Engineer: A proline sits on a loop of our target, a bacterial peptidase, near a helix lined with arginines. The target sequence is: MIKSFQHKGLERFFRTGSKAGIQAAHESRLRRQLARMDVAGRPEDMNLPGWDLHGLQGKEKGRLSVSVNGNWRMTFEFDGADAVLVDYEDYH

The starting design, a 93-residue minibinder, is: MKREEAIKKVRKLDKEFRKLMKKYVKKKMAEGMTKKEAVKDAARNTPAWSIVLLYLLPADIEKDIKEATEKNLKEYEKMFKAAIKALKELLKQ

Here is the predicted structure of the unmutated complex.
């Protein structure tokens, strides 16, 4: 299950479906990625073709990433079977 | 393989996958499992367990398929075929 977010707009989208805090073009992708993350029991469950699941390095070591679109990504950690600190960002 | 033909092939496999998953879930629920437990049971018994979880998700993977590269579609094809083969064997037991 998803237990916490770092991104308020993404959290509102997950809880209510409000698109006010996300890019409208990302709605379908974010919805699919969040829905899967909520039923995932381990990081590897986020490994689908084209999602580009990988671990982050440096200051973000221990965090995982999947691609949303272009330079946009969803980042997160797993605490046991739960996804935590879910964020959504434009990354270069 | 052209990208459009790869998309058509993955769609066909997804339909077959979902038909087999429906049968497996019905069988396991009749044995006392919840739907979620039945899907996780299938995932433990297939080599393409990440595909099996798509059955729990409310949305079709159609958008992901349409956005996918030919390489990603070939990866989907392999994963669906492995799941279908494993589900057919599980249903024989």
């Amino acid at each position: 299950m998803i237990k916490s977010f770092q991104h308020k707009g993404l959290e509102r989208f997950f809880r209510t479906g409000s698109k006010a805090g996300i890019q409208a073009a990302h709605e379908s992708r974010l919805r699919r990625q969040l829905a899967r993350m909520d039923v995932a029991g381990r990081p590897e469950d986020m490994n689908l073709p084209g999602w580009d699941l990988h671990g982050l390095q440096g200051k973000e070591k221990g965090r995982l990433s999947v691609s949303v679109n272009g330079n946009w990504r969803m980042t997160f950690e797993f605490d046991g079977a739960d996804a935590v600190l879910v964020d959504y960002e434009d990354y270069h | 393989m052209k990208r459009e033909e790869a998309i058509k092939k993955v769609r066909k496999l997804d339909k077959e996958f979902r038909k087999l998953m429906k049968k497996y879930v019905k069988k396991k629920m009749a044995e006392g499992m919840t739907k979620k437990e039945a899907v996780k049971d299938a995932a433990r018994n297939t080599p393409a367990w990440s595909i099996v979880l798509l059955y729990l998700l409310p949305a079709d993977i159609e958008k992901d398929i349409k956005e996918a590269t030919e390489k990603n579609l070939k990866e989907y094809e392999k994963m669906f075929k492995a799941a279908i083969k494993a589900l057919k064997e599980l249903l024989k037991q």

How do they meet?

Analyst: The structures and binding outcomes here are all computed predictions, not measurements. That proline, target Pro49, lies against binder Asn72, Glu75, Tyr76 and Met79 of helix 5. The binder's helix 3 meets target Arg36 and the stretch from Arg42 to Asp45, while its helix 4 offers Asp64 and Glu67 to target Arg32.

Engineer: Does K36R/I61T improve affinity?

Analyst: Yes, predicted affinity improves, and this mutant becomes the parent. In helix 2, binder Arg36 grazes target Asp38 and Val39, where lysine had no steady contact. Position 61 in helix 4 has none before or after. Elsewhere, binder Leu54 gains packing against target Leu48, and binder Asp60 forms a salt bridge with target Arg31, while Asp64 loses its bridge to target Arg29. Neither change can take sole credit.

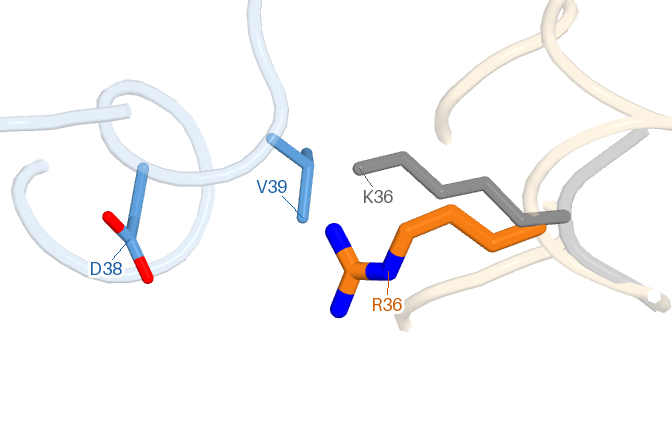
K36R is shown with the old side chain gray, the new one orange, and target Asp38 and Val39 blue. Here and below, any dashes link polar atoms that lie close in one sampled model; some don't hold up in repeat predictions, and the text doesn't count them.

Engineer: Sort E67R: stronger binder, weaker binder, or no change.

Analyst: Weaker binder, by prediction. Binder Glu67 formed a salt bridge with target Arg32. Arginine hydrogen-bonds to target Ser28 but puts a positive charge beside Arg32, so repulsion is a likely cause. Binder Leu54 also loses target Leu48.

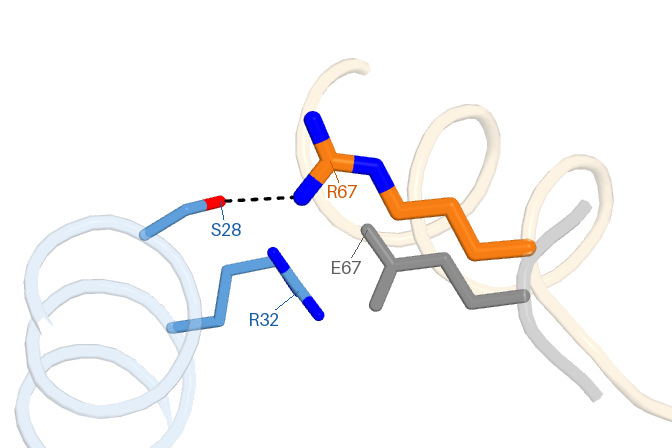
E67R is shown with target Ser28 and Arg32.

Engineer: Describe how S50W/L56V binds compared with the parent.

Analyst: It is predicted to bind far more weakly. Both changes are in helix 3. Tryptophan keeps the backbone hydrogen bond to target Arg36, but loses serine's packing against target Asp45 and its hydrogen bond to the backbone of target Asn47. The shorter valine loses leucine's contact with target Val39. Either change could be responsible.

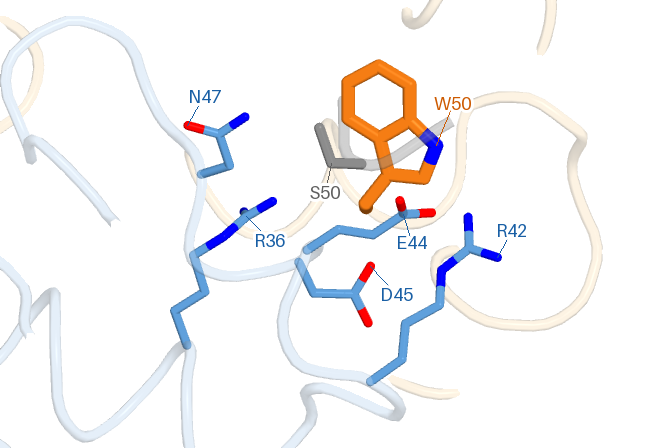
S50W is shown with target Arg36, Asp45, Asn47 and their neighbors.

Engineer: Is D64Q worse at binding than the parent?

Analyst: Yes, it is predicted to be far worse. Glutamine still rests against target Arg32 and reaches target Trp51, but the salt bridge disappears with no hydrogen bond to Arg32 in its place. Binder Lys63 gains a hydrogen bond to target Ser28, while binder Leu54 comes away from target Leu48.

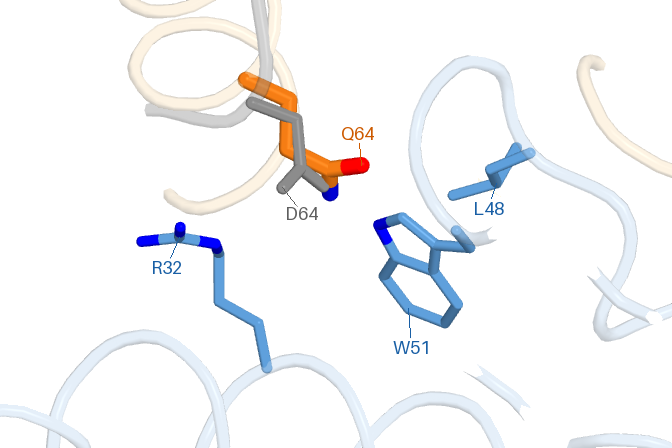
D64Q is shown with target Arg32, Leu48 and Trp51.

Engineer: Does D64N improve affinity?

Analyst: No, predicted affinity is about steady, and the parent keeps aspartate. Asparagine trades the salt bridge for a hydrogen bond to the same target Arg32. It is nearly aspartate's shape, whereas glutamine is one carbon longer, so a well-placed polar group seems to matter more here than charge.

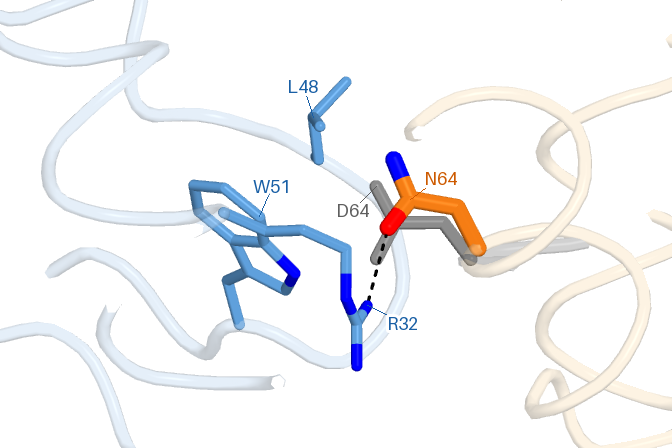
D64N is shown with target Arg32, Leu48 and Trp51.

Engineer: Where does Y76L fall: stronger, weaker, or unchanged?

Analyst: A much weaker binder, in the model. Leucine in helix 5 still touches target Pro49, but binder Leu54 loses target Leu48. Aromatic rings stack well against proline, and leucine probably cannot replace that flat face.

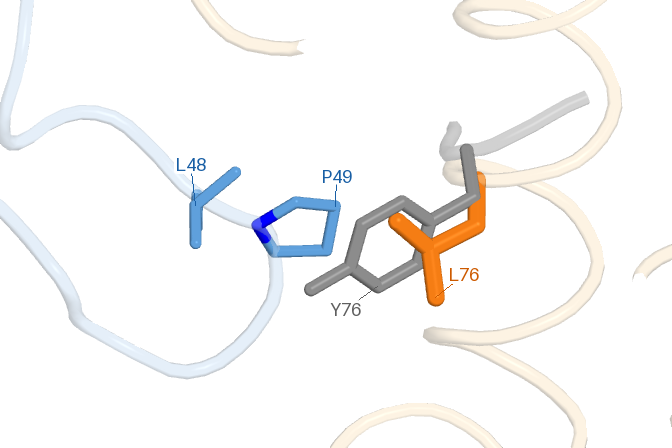
Y76L is shown with target Leu48 and Pro49.

Engineer: How does L54H/L57I compare with the parent?

Analyst: Its computed binding is far weaker. Histidine in helix 3 keeps the contact with target Leu48 and adds a hydrogen bond to target Arg36. Isoleucine, in the following loop, touches target Ala35 and Arg36 just as leucine did. These contacts don't explain the drop, though partly burying a polar histidine could be costly.

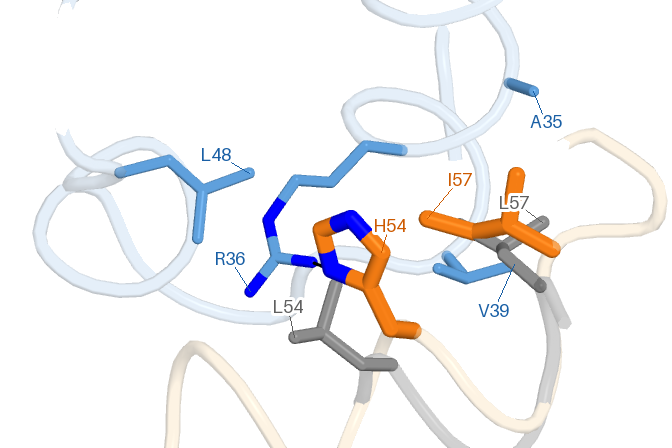
L54H/L57I is shown with target Ala35, Arg36, Val39 and Leu48.

Engineer: Is D64V a worse binder than the parent?

Analyst: Yes, far worse by prediction. Valine lies against target Arg32 but offers it neither a salt bridge nor a hydrogen bond, which fits the apparent need for a polar partner. Binder Lys63 also loses target Arg32, and binder Leu54 loses target Leu48, although Glu67 gains a hydrogen bond to target Ser28.

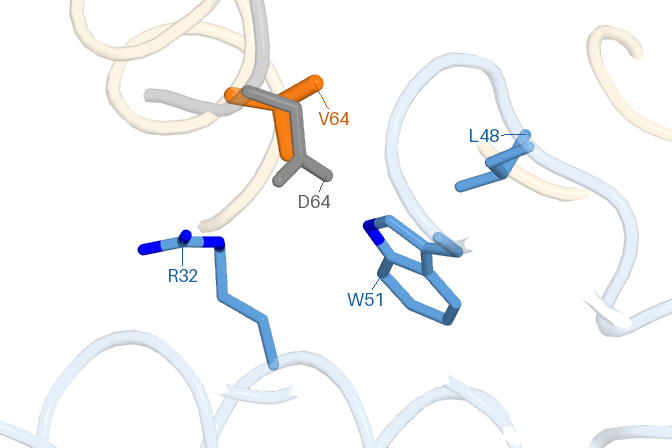
D64V is shown with target Arg32, Leu48 and Trp51.

Engineer: Tell me whether E75R/Y76R improves affinity.

Analyst: No, predicted affinity drops sharply. Both original helix 5 residues sat against target Pro49, and the mutant cannot be placed reliably on the target. Added positive charge may suit this arginine-rich site poorly, and the aromatic ring is gone too, but the effects can't be separated.

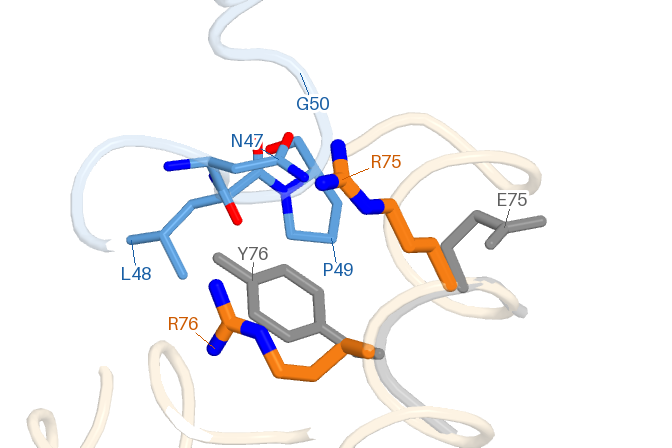
E75R/Y76R is laid onto the parent's pose, with target Asn47, Leu48, Pro49 and Gly50.

Engineer: Classify L53F: stronger, weaker, or no change.

Analyst: Much weaker, as modelled. Binder Leu53 in helix 3 lies against target Arg36 and Asp45. Phenylalanine keeps the first but exchanges the second for target Val39, suggesting that the bulkier ring doesn't fit the space leucine occupies.

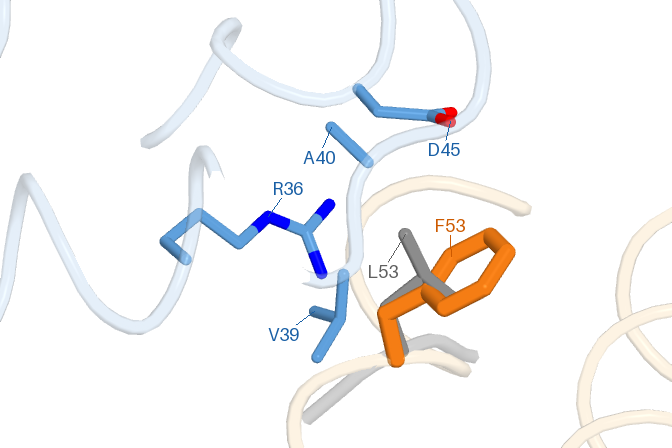
L53F is shown with target Arg36, Val39, Ala40 and Asp45.

Engineer: How does W49Y/E75P bind relative to the parent?

Analyst: Far more weakly, the prediction says. In the parent, binder Trp49 of helix 3 only brushes target Arg42, and binder Glu75 touches target Pro49. The mutant has no trustworthy bound arrangement to read contacts from. Proline may disrupt helix 5, since it lacks the backbone amide hydrogen a helix uses, but tyrosine could contribute too.

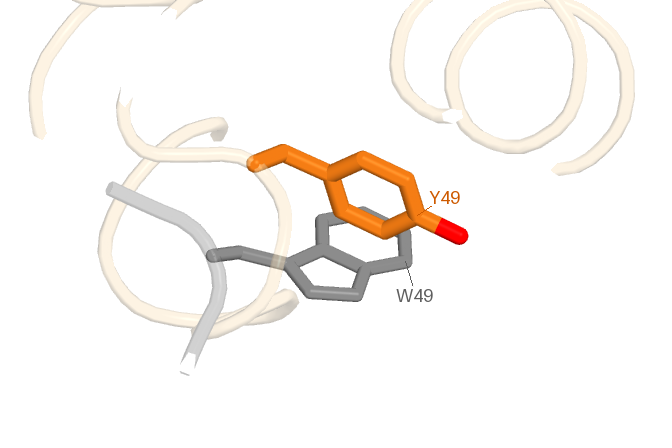
W49Y is shown with no target residue close enough to draw.

Engineer: Is Y76I worse than the parent?

Analyst: Yes, its expected binding is far worse. Isoleucine still meets target Pro49, but binder Leu54 loses target Leu48 and binder Asp60 loses its salt bridge to target Arg31. As with leucine, a hydrophobic side chain alone seems insufficient. Tyrosine may help seat the wider interface.

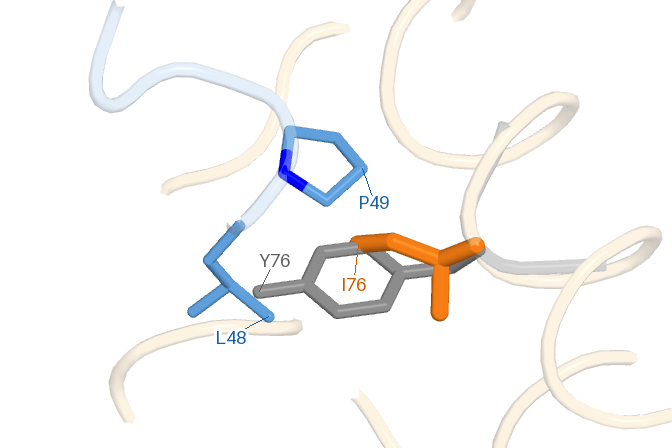
Y76I is shown with target Leu48 and Pro49.

Engineer: Does L53I/A86S improve affinity?

Analyst: Yes, predicted affinity improves, and this is the new parent. Binder Ile53 keeps leucine's contacts with target Arg36 and Asp45, the latter of which phenylalanine lost. Position 86 in helix 5 has no lasting target contact either way. Isoleucine may fit more snugly, but the contacts don't explain the gain, and neither change is isolated.

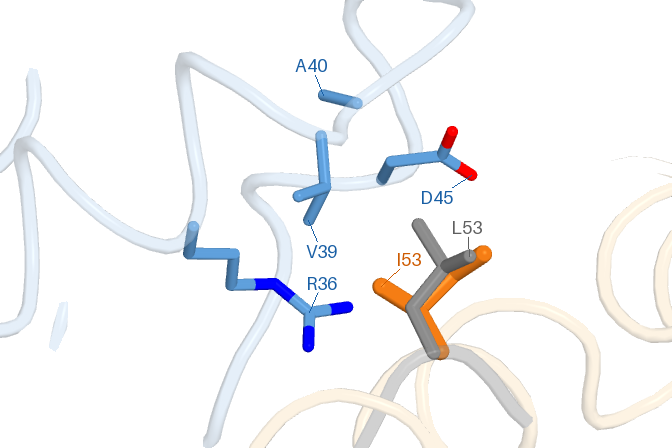
L53I is shown with target Arg36, Val39, Ala40 and Asp45.

Engineer: Which bin takes W49P: stronger, weaker, or no change?

Analyst: Stronger binder, by prediction, so it becomes the parent. Just before this change, binder Trp49 lies against target Arg42, Glu44 and Asp45. Proline touches only Glu44, but neighboring binder Ser50 gains packing against target Asp45 and Asn47. Removing the large ring plausibly lets the serine settle closer, and proline is often tolerated near the start of a helix.

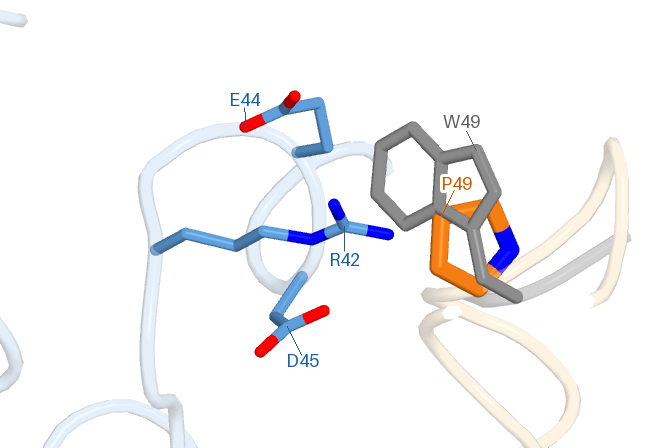
W49P is shown with target Arg42, Glu44 and Asp45.

Engineer: Describe E67G against this parent.

Analyst: It is predicted to bind about as the parent does, and Glu67 stays. Glycine gives up the salt bridge to target Arg32, and binder Pro49 loses target Glu44. That bridge therefore looks dispensable, which suggests that E67R suffers more from adding a positive charge than from removing a negative one.

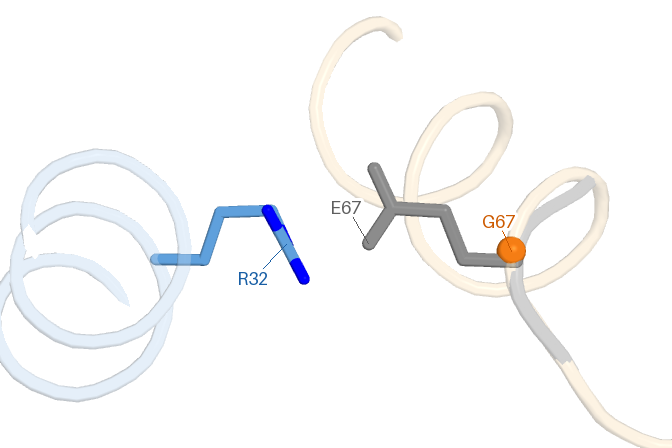
E67G is shown with target Arg32.

Engineer: Is K40L/Y76V worse at binding?

Analyst: Yes, far worse in the model, with no dependable placement on the target. Binder Lys40 in helix 2 only skimmed target Val39, Ala40 and Gly41, while binder Tyr76 sat against target Pro49. The other mutants at 76 make the lost ring the likelier cause, though K40L can't be excluded.

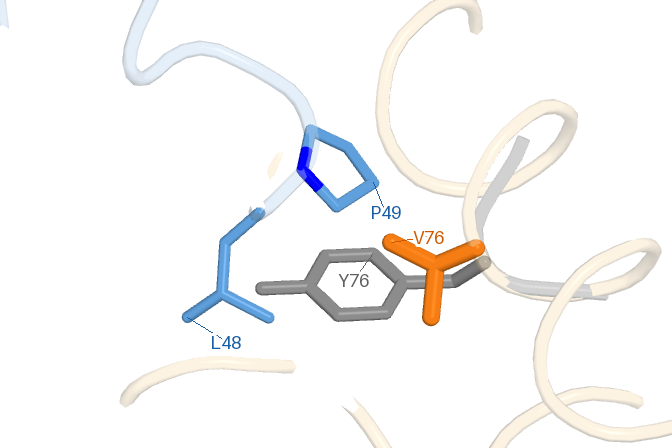
Y76V is laid onto the parent's pose, with target Leu48 and Pro49.

Engineer: Does R36K improve affinity?

Analyst: No, predicted affinity is roughly steady, and the parent keeps arginine. Restoring the binder's lysine removes this position's contact with target Val39, while binder Lys40 gains a hydrogen bond to that valine's backbone. Arginine seems unnecessary in this background, though that doesn't establish I61T as the source of the earlier gain.

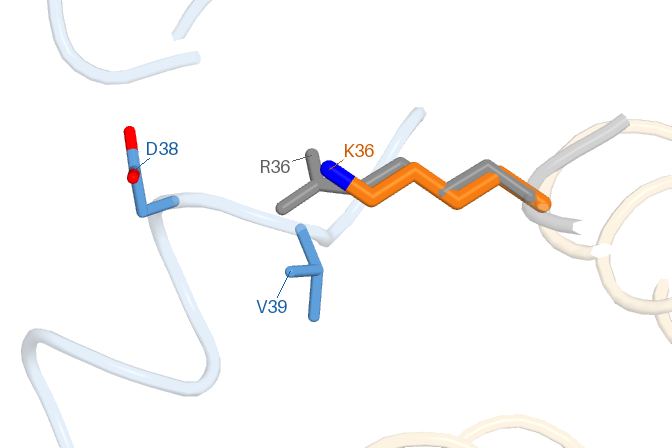
R36K is shown with target Asp38 and Val39.

Engineer: Which design is best overall?

Analyst: The one carrying K36R/W49P/L53I/I61T/A86S, predicted to bind far better than the start, with a confidently modelled interface. Its sequence is: MKREEAIKKVRKLDKEFRKLMKKYVKKKMAEGMTKREAVKDAARNTPAPSIVILYLLPADTEKDIKEATEKNLKEYEKMFKAAIKSLKELLKQ

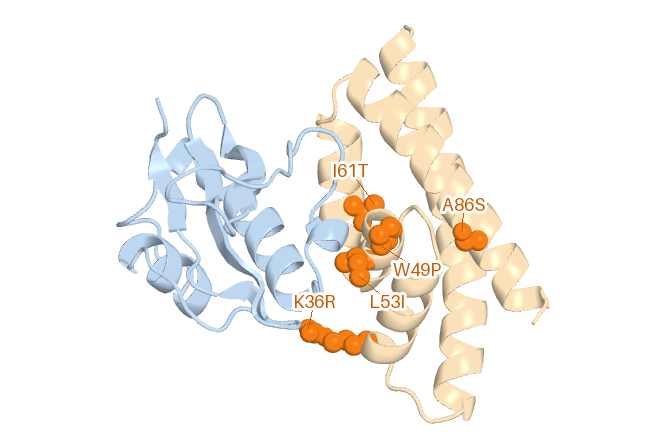
The final complex is shown with the target pale blue, the binder pale orange, and side chains that differ from the start as orange spheres.

Engineer: What does this target want from a binder?

Analyst: The predictions favor three areas of contact. At target Pro49, they favor the aromatic Tyr76, flanked by binder Asn72, Glu75 and Met79. Leucine and isoleucine reach the proline from position 76 but fare much worse.

Along target Arg36 and Glu44 through Leu48, they favor compact binder side chains: proline at 49, serine at 50 to hydrogen-bond with the target backbone, isoleucine or leucine at 53, and leucines at 54 and 57. The evidence for 50, 54 and 57 comes only from paired changes.

At target Arg31 and Arg32, they favor short polar partners. Binder Asp60 pairs with Arg31, and aspartate or asparagine at 64 engages Arg32, while the salt bridge from 67 appears optional.

The predictions argue against phenylalanine at binder position 53, glutamine or valine at 64, a positive charge at 67, and losing the ring at 76. Less certainly, they also disfavor bulk at 50 and proline within helix 5.